# An antibody against a MafI family immunity protein

The surface this antibody covers on its target, a MafI family immunity protein, is largely helical and rich in acidic side chains, with a hydrophobic patch to one side. The binder is an Fv, made of a heavy and a light variable domain. All structures and effects described here come from a computational model and are plausible predictions that no experiment has checked.

Target sequence: MDWDELNGKLRGVVLEVAHLLLPAEVQDIWEYIDYDEPGLAFETLCTQLHEHDSVVSADTVGRLREVGSAMDLEPRQWQILRVSN

Starting design: VH: DVQLQESGPSLVKPSQTLSLTCSVTGDFYRNTNWSWIRKFPGNRLEYMGYVNILGETNYNPSLKSRISITRDTSKNQYYLDLNSVTTEDTATYYCANKALQYWGQGTLVTVSA VL: DIVLTQSPATLSVTPGNSVSLSCRASQSVDDKLHWYQQKSHESPRLLIKFASRSASGIPSRFSGSGSGTDFTLSINSVETEDFGMYFCQQSDNKPYTFGGGTKLEIK

A model of the two together, with the target as the first chain:
Amino acid sequence: MDWDELNGKLRGVVLEVAHLLLPAEVQDIWEYIDYDEPGLAFETLCTQLHEHDSVVSADTVGRLREVGSAMDLEPRQWQILRVSN
Amino acid sequence: DVQLQESGPSLVKPSQTLSLTCSVTGDFYRNTNWSWIRKFPGNRLEYMGYVNILGETNYNPSLKSRISITRDTSKNQYYLDLNSVTTEDTATYYCANKALQYWGQGTLVTVSA
Amino acid sequence: DIVLTQSPATLSVTPGNSVSLSCRASQSVDDKLHWYQQKSHESPRLLIKFASRSASGIPSRFSGSGSGTDFTLSINSVETEDFGMYFCQQSDNKPYTFGGGTKLEIK
Repeated sequence: MDWDELNGKLRGVVLEVAHLLLPAEVQDIWEYIDYDEPGLAFETLCTQLHEHDSVVSADTVGRLREVGSAMDLEPRQWQILRVSN
Repeated sequence: DVQLQESGPSLVKPSQTLSLTCSVTGDFYRNTNWSWIRKFPGNRLEYMGYVNILGETNYNPSLKSRISITRDTSKNQYYLDLNSVTTEDTATYYCANKALQYWGQGTLVTVSA
Repeated sequence: DIVLTQSPATLSVTPGNSVSLSCRASQSVDDKLHWYQQKSHESPRLLIKFASRSASGIPSRFSGSGSGTDFTLSINSVETEDFGMYFCQQSDNKPYTFGGGTKLEIK
């Protein structure tokens, strides 16, 4: 996975779940992306989804796993999220 | 919290390679891109370059082929090599994340015969 | 490279007074302009991100404004711990560049 593909996939999952977050949280995530800091954006996204006790689809967790694994991030960040059945 | 520590020689002779290590500890040391910045005498700051989370590099063109930034993710360490130094490379060197939120303490490197 | 010109180079102020520091870019950087403080013997500290957003833990007396080429850092009621160097930095175009700095000193 190259840099452009990584950032494209990250932007896509942020757009998918933005409605689960506060506007200020979404702003923080987009600022990290604009700073070229996808790892910090991803951590913020996962942390805020967890803090809100958000329920996400298995497909969404799969997209988060793909992006997080490409950056070699700690799997717990997406594994703690609640998944819909 | 993230903590950064620069280490390396404080004195380097002209024409040698300046080599510094940034050791990173804390909760999200892999979550960000790591950069090197230097501050010259007279308070001028220069962004030297970075290595991104995928291992790709971007260098300030002013440093051209003299600079190399590498990483060892198993040790949580990032490295700066600056070749063919002159007295004009005397500066305080900082490691920081690319967004410049977290900075090391800085290490003064003097280039002198 | 995008040149950032900070003025004044030195600003002398009596604690309690308010000041404004200027940063001018050689071309538009939109809102991708950030402000840092560096006190003696310390590393730089992020104050304001994206022209006007306060970084976490920064006192409310610090504020930023501007977009495009003209930016201002304002410090209301300067305190003694505020003395030091202030730098702007742009992240719109690589390489990222810093301004030459403004030294804030006690009058």

Residues are numbered sequentially along each chain, without an antibody numbering scheme. Binder residues are labelled heavy or light, and unlabelled residues belong to the target.

At the start, the light chain faces a helix carrying D28, E31 and Y35. Heavy CDR-H1 and CDR-H3 meet the acidic loop residues D36 and E37, while CDR-H2 lies against the hydrophobic W3, L6 and M71. Each design is built from the running best, initially the starting design, and compared with it.

## Design 1: heavy N52D/I53A

Heavy N52D/I53A greatly reduces predicted binding. In the starting CDR-H2, heavy N52 rests against W3, and heavy I53 against W3 and M71. The mutant has no reliable pose, so its contacts are unknown. A charge beside tryptophan and a smaller hydrophobic side chain could each be costly.

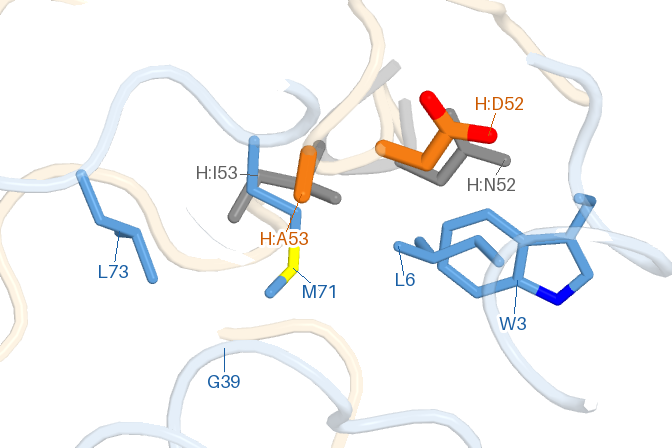
Heavy N52D/I53A near W3 and M71, with old side chains in gray, new ones in orange and target residues in blue. Dashes in these pictures mark polar contacts in a single prediction; the description keeps to bonds found in a majority of the models.

## Design 2: heavy I53L/L54G

With heavy I53L/L54G, predicted binding is sharply reduced. These neighbors originally cover W3, M71 and L6 between them, and the model cannot place the mutant with confidence. Leucine preserves the size of isoleucine, whereas glycine removes a side chain and loosens the loop. That makes glycine the likelier cause, though the pair does not prove it.

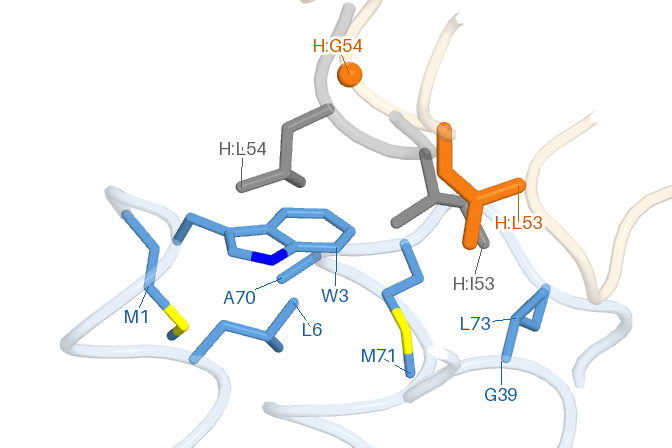
Heavy I53L/L54G beside W3, L6 and M71.

## Design 3: heavy N31H/L54A

Predicted binding is much reduced by heavy N31H/L54A. Heavy N31 in CDR-H1 touches G39 and L73 and hydrogen-bonds to E43 and the L40 backbone. A histidine ring may fit poorly there, and alanine has less reach toward W3 and L6 than leucine. No dependable pose emerges to test either idea.

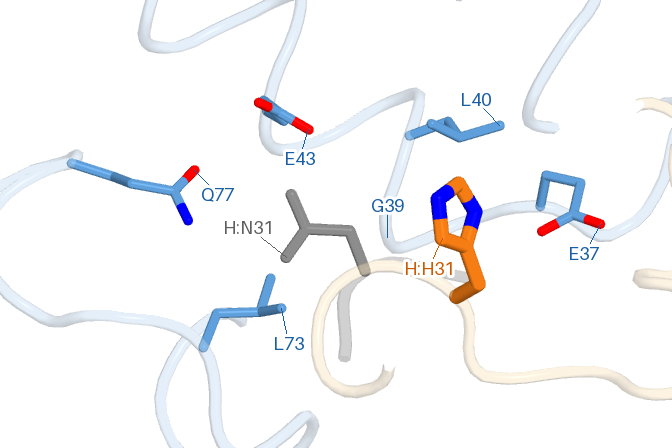
Heavy N31H near G39, L40, E43 and L73.

## Design 4: heavy N52F/light H34A

Heavy N52F/light H34A leaves predicted binding strongly reduced. Phenylalanine adds bulk beside W3, while alanine removes the CDR-L1 ring that contacts and hydrogen-bonds to Y35. Crowding or lost contact could be responsible, but the modelled arrangement is too uncertain to tell.

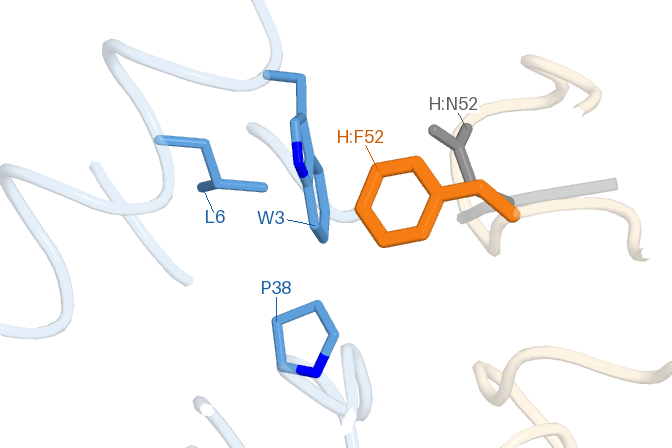
Heavy N52F near W3, L6 and P38.

## Design 5: heavy N97K/light H34K

After heavy N97K/light H34K, predicted binding is essentially unchanged. Heavy N97 only grazes E37 and L40, and its replacement finds no stable partner. Light K34 stays against Y35 without histidine's hydrogen bond. Elsewhere, heavy Y50 gains a hydrogen bond to D36, while heavy K98 loses its salt bridge there. Neither new lysine pairs with an acid, which may be why the extra charge brings no benefit.

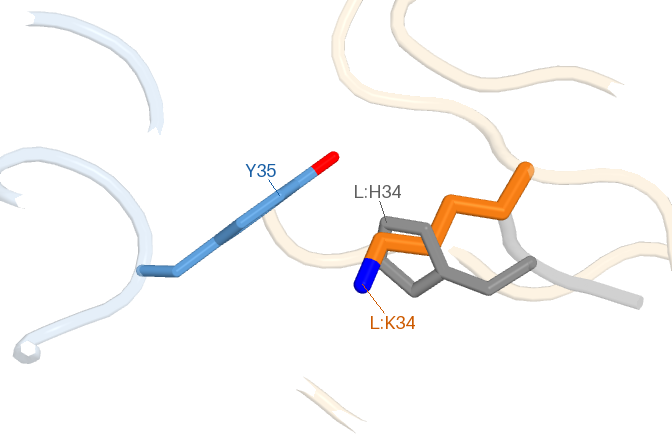
Light H34K beside Y35.

## Design 6: heavy R30F/N52Y

Heavy R30F/N52Y reduces predicted binding. Heavy R30 only brushes D72 and L73, so it has little direct contact to lose. Tyrosine again puts a large ring at heavy 52, next to W3, where space may be limited. Without a trustworthy pose, that remains a guess.

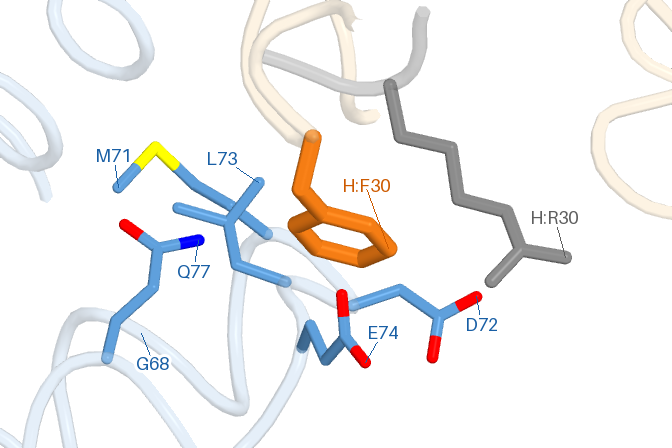
Heavy R30F near D72 and L73, with the variant laid onto the earlier design's pose.

## Design 7: heavy N31T/light R53F

A large reduction in predicted binding follows heavy N31T/light R53F. Light R53 in CDR-L2 lies along Q27 and E31 and forms salt bridges with D28 and E31, which phenylalanine cannot do. Threonine is shorter than asparagine and may miss E43. The model settles on no clear pose, leaving both explanations open.

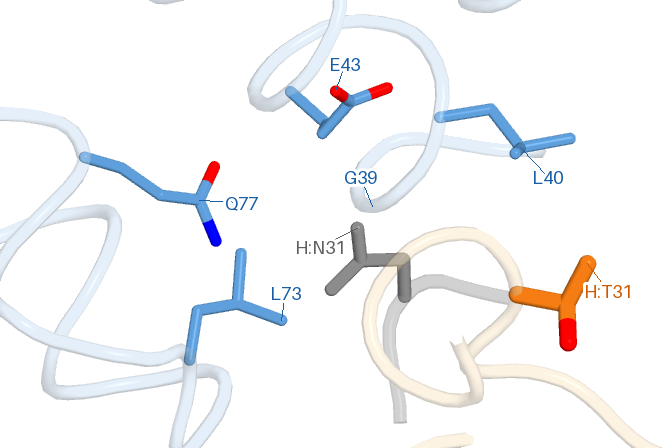
Heavy N31T near G39, L40, E43 and L73.

## Design 8: heavy F28M/light K49R

Predicted binding is about the same with heavy F28M/light K49R. Methionine gives up the contact that heavy F28 makes with E43. In the light framework, arginine keeps lysine's salt bridge to E31 and also reaches D28, while light Y96 gains contact with Y35. These changes may offset each other, or each may matter little. The starting design remains the running best.

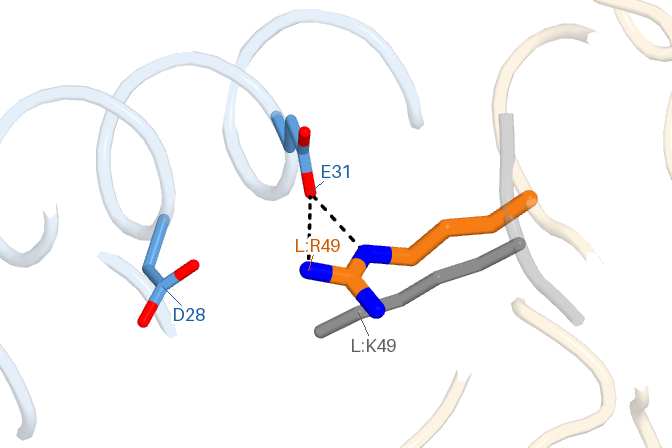
Light K49R facing D28 and E31.

## Design 9: heavy T32V/K98P

Heavy T32V/K98P greatly improves predicted binding. Valine keeps threonine's contact with L40 but cannot hydrogen-bond to E37. In CDR-H3, proline gives up lysine's salt bridge to D36 and backbone hydrogen bond to E37, and sits against Y35 instead.

The surroundings rearrange too. Heavy Y50 now hydrogen-bonds to D36, heavy N97 hydrogen-bonds to E37, and heavy L100 meets L40. Backbone hydrogen bonds from heavy N31 and heavy A99 disappear, as does the contact of heavy L54 with L6. Proline restricts the backbone and may hold the loop in a favorable shape, although the mutations are not tested separately. Both are carried forward in the new running best.

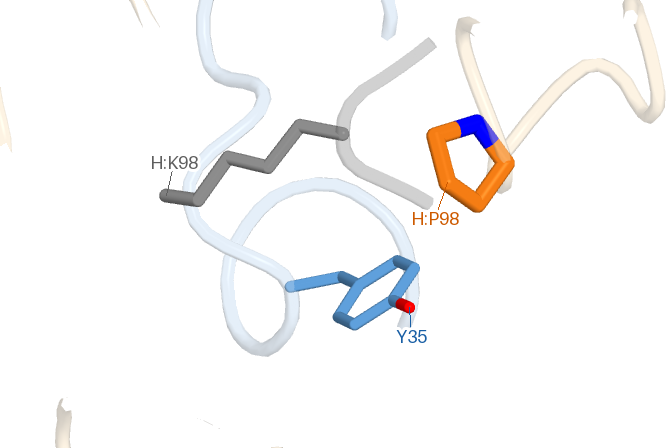
Heavy K98P beside Y35, with the old binder laid onto the new pose.

## Design 10: heavy N31H/P98N

With heavy N31H/P98N, predicted binding is heavily reduced. Histidine keeps the L73 contact and adds a hydrogen bond to E43. Asparagine at heavy 98 hydrogen-bonds to E37 and the Y35 backbone, but proline's nonpolar contact with Y35 goes, and heavy L100 leaves L40. New hydrogen bonds must repay the cost of displacing water, and here they may not make up for lost packing and loop rigidity.

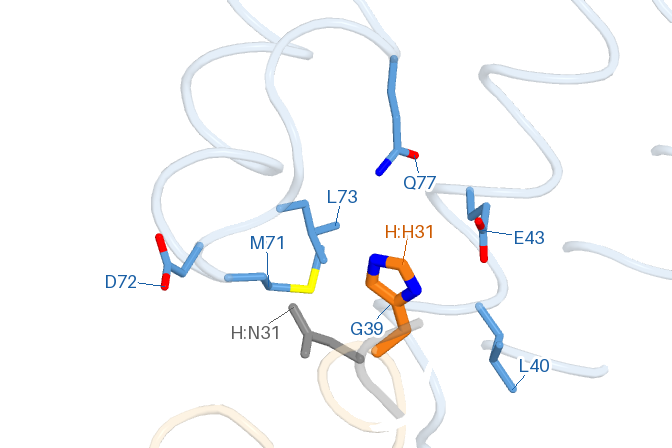
Heavy N31H near E43 and L73.

## Design 11: heavy R30S/L54F

Predicted binding is reduced by heavy R30S/L54F. Neither arginine nor serine at heavy 30 holds a lasting contact. Phenylalanine at heavy 54 keeps W3 and extends to L6 and A70. The contacts do not explain the decline, though removing a positive charge near an acidic target might contribute.

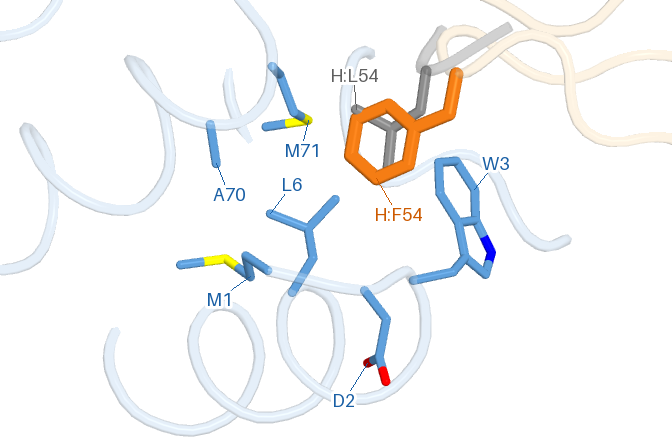
Heavy L54F among W3, L6 and A70.

## Design 12: heavy N52T/L100A

Heavy N52T/L100A leaves predicted binding effectively unchanged. Threonine touches W3 as asparagine does, alanine still reaches L40, and light K49 adds a salt bridge to D28. A small neutral residue appears acceptable at heavy 52, and the full leucine side chain seems dispensable at heavy 100. Design 9 stays the running best.

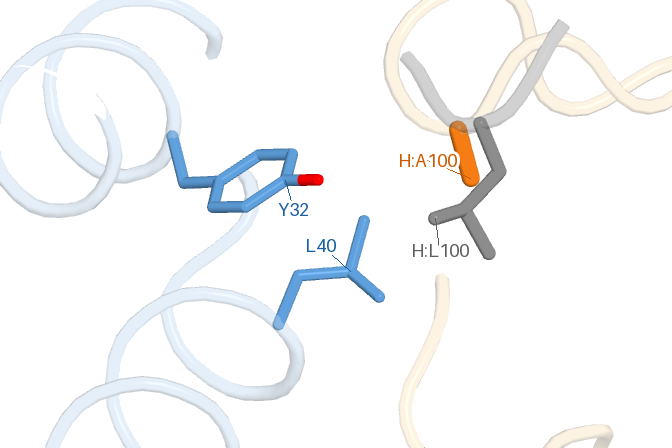
Heavy L100A near Y32 and L40.

## Design 13: light K49N/Y96I

Light K49N/Y96I brings a steep reduction in predicted binding. The salt bridge from light 49 to E31 becomes a neutral hydrogen bond. In CDR-L3, isoleucine loses tyrosine's slight contact with Y35 and D36, and light Q89 stops hydrogen-bonding to Y35. Weaker charge pairing and a disturbed site around Y35 are both plausible causes.

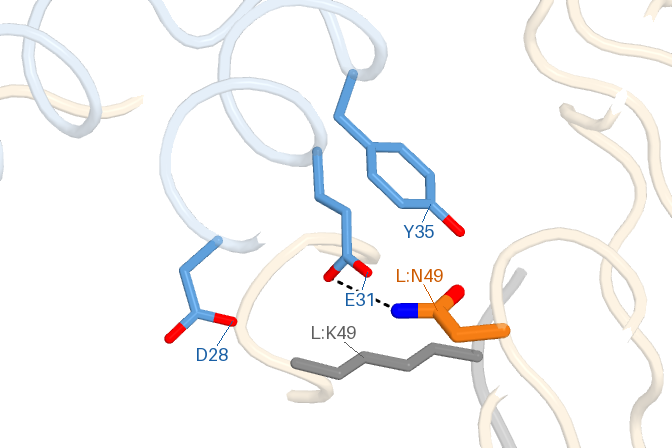
Light K49N near D28, E31 and Y35.

## Design 14: heavy N33R/A99K

Predicted binding is greatly reduced with heavy N33R/A99K. Heavy N33 hydrogen-bonds to E37 and the D36 backbone, and arginine forms salt bridges with both acids. However, lysine at heavy 99 keeps only Y35 from alanine's contacts with Y32, Y35 and E37. Heavy Y50 loses D36, heavy P98 loses Y35, and heavy I53 loses W3. The long side chains seem to disturb a close fit despite their complementary charge.

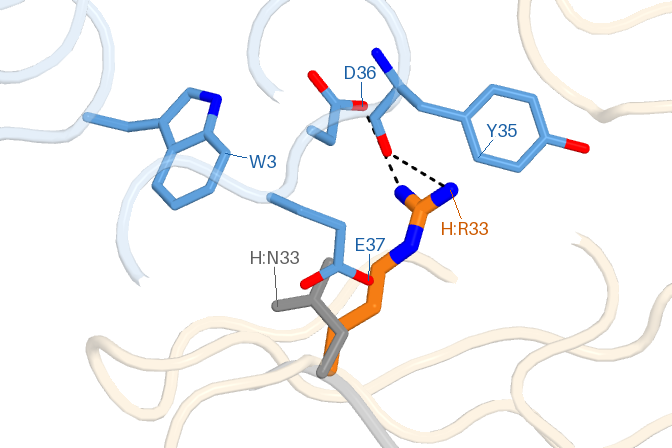
Heavy N33R beside Y35, D36 and E37.

## Design 15: heavy N52D/L54F

Under heavy N52D/L54F, predicted binding is severely reduced. Both positions still touch W3, and phenylalanine adds L6 and M71, but heavy P98 loses Y35. As in design 1, aspartate brings a negative charge to a hydrophobic patch on an already acidic target. That is a reasonable suspect, though it is never tested alone.

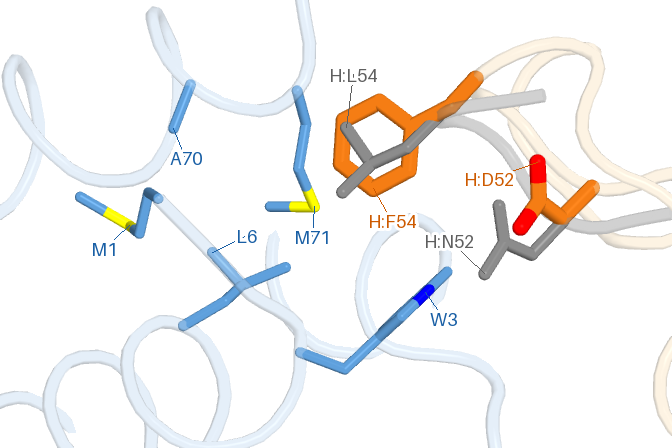
Heavy N52D/L54F near W3, L6 and M71.

## Design 16: heavy I53F/L54F

Heavy I53F/L54F has no clear effect on predicted binding. Heavy F53 retains M71 and trades W3 for G39, while heavy F54 covers W3 and M71. Heavy N52 loses W3, and heavy Y29 gains E43. The patch apparently accommodates these rings without rewarding them, so L54F need not be harmful in every setting. The running best is still design 9.

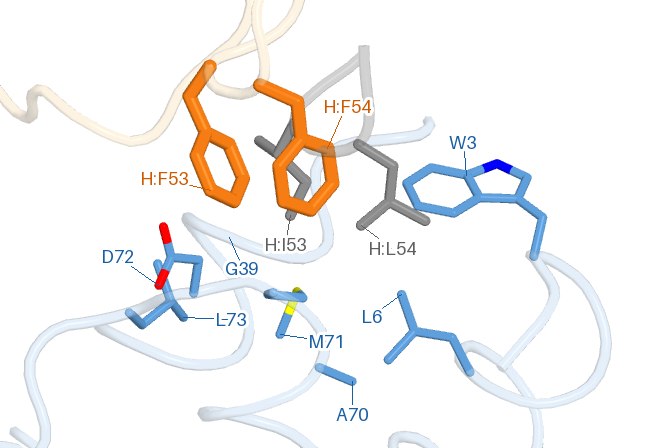
Heavy I53F/L54F near W3, G39 and M71.

## Design 17: heavy N52W/light R53Q

Predicted binding is far lower with heavy N52W/light R53Q. Tryptophan puts the largest ring of all beside W3, and glutamine lacks the charge that light R53 offers D28 and E31. The pose is unresolved. The result echoes the earlier aromatic residues at heavy 52 and the earlier loss of this arginine, without separating their effects.

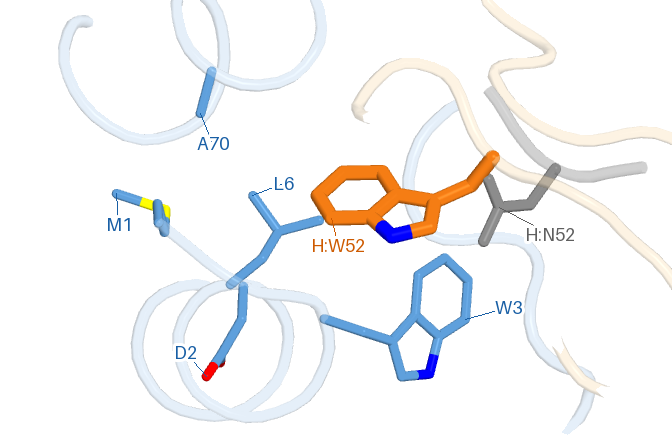
Heavy N52W near W3 and L6.

## Design 18: heavy V32T/I53L

Heavy V32T/I53L improves predicted binding. Restoring threonine recovers the hydrogen bond to E37 while keeping L40. Heavy N33 also gains a hydrogen bond to E37, and heavy N97 loses its own. Leucine touches W3 and M71, as isoleucine does. The gain could come from better pairing with E37 or a subtly better hydrophobic fit. Both mutations are kept, and because valine is now gone, proline looks the likelier source of the gain in design 9.

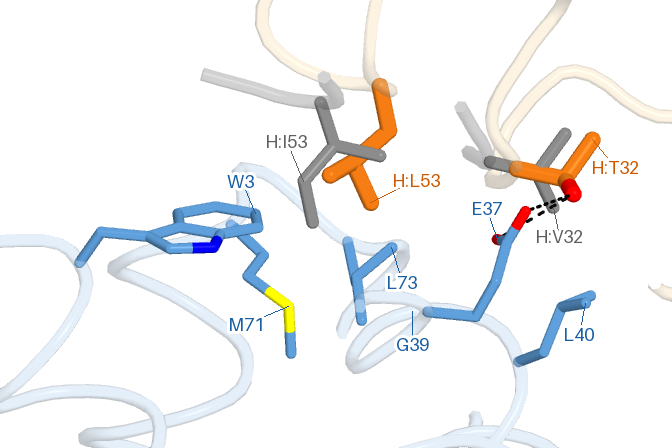
Heavy V32T/I53L near W3, E37, L40 and M71.

## The best design

Design 18 is the best overall. It differs from the start only by heavy I53L/K98P, its modelled interface is confident, and its predicted binding is greatly improved.

Final design: VH: DVQLQESGPSLVKPSQTLSLTCSVTGDFYRNTNWSWIRKFPGNRLEYMGYVNLLGETNYNPSLKSRISITRDTSKNQYYLDLNSVTTEDTATYYCANPALQYWGQGTLVTVSA VL: DIVLTQSPATLSVTPGNSVSLSCRASQSVDDKLHWYQQKSHESPRLLIKFASRSASGIPSRFSGSGSGTDFTLSINSVETEDFGMYFCQQSDNKPYTFGGGTKLEIK

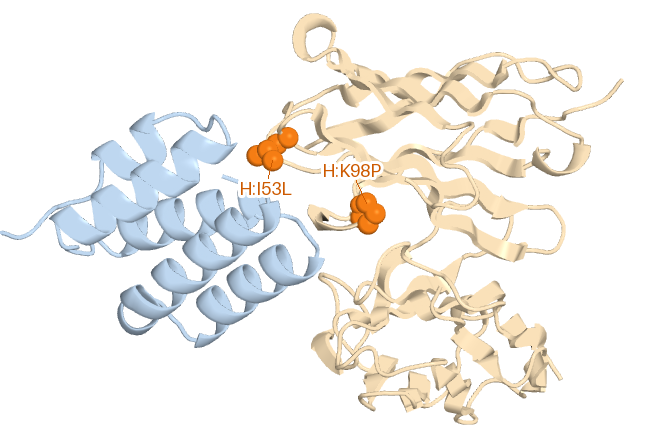
The final complex, with the target in pale blue, the binder in pale orange and the side chains that differ from the start as orange spheres.

## What this target wants from a binder

Because the mutations come in pairs, these preferences are inferences. The predictions favor a close fit around Y35, provided by heavy P98 and A99 and light Q89, S91 and Y96. Proline at heavy 98 and a small residue at heavy 99 appear to suit this site. The neighboring D36 and E37 are served by neutral hydrogen-bond donors at heavy T32, N33 and Y50, along with a salt bridge from light K94. Heavy T32 and L100 cover L40, where alanine at heavy 100 is also tolerated.

At D28 and E31, the predictions favor positive charge: arginine at light 53 and lysine or arginine at light 49, with light F50 lying against the same helix. At W3 and M71, they favor substantial hydrophobic side chains at heavy 53 and 54, with leucine at both in the best design. Heavy 52 seems best kept small and neutral, and heavy 31, beside L73, as asparagine.

The predictions argue against aromatic or acidic residues at heavy 52, glycine or alanine at heavy 54, neutralizing light 49 or 53, and crowding heavy 33 and 99 with long basic side chains. On this acidic target, extra salt bridges and hydrogen bonds do not appear to compensate for a disturbed fit.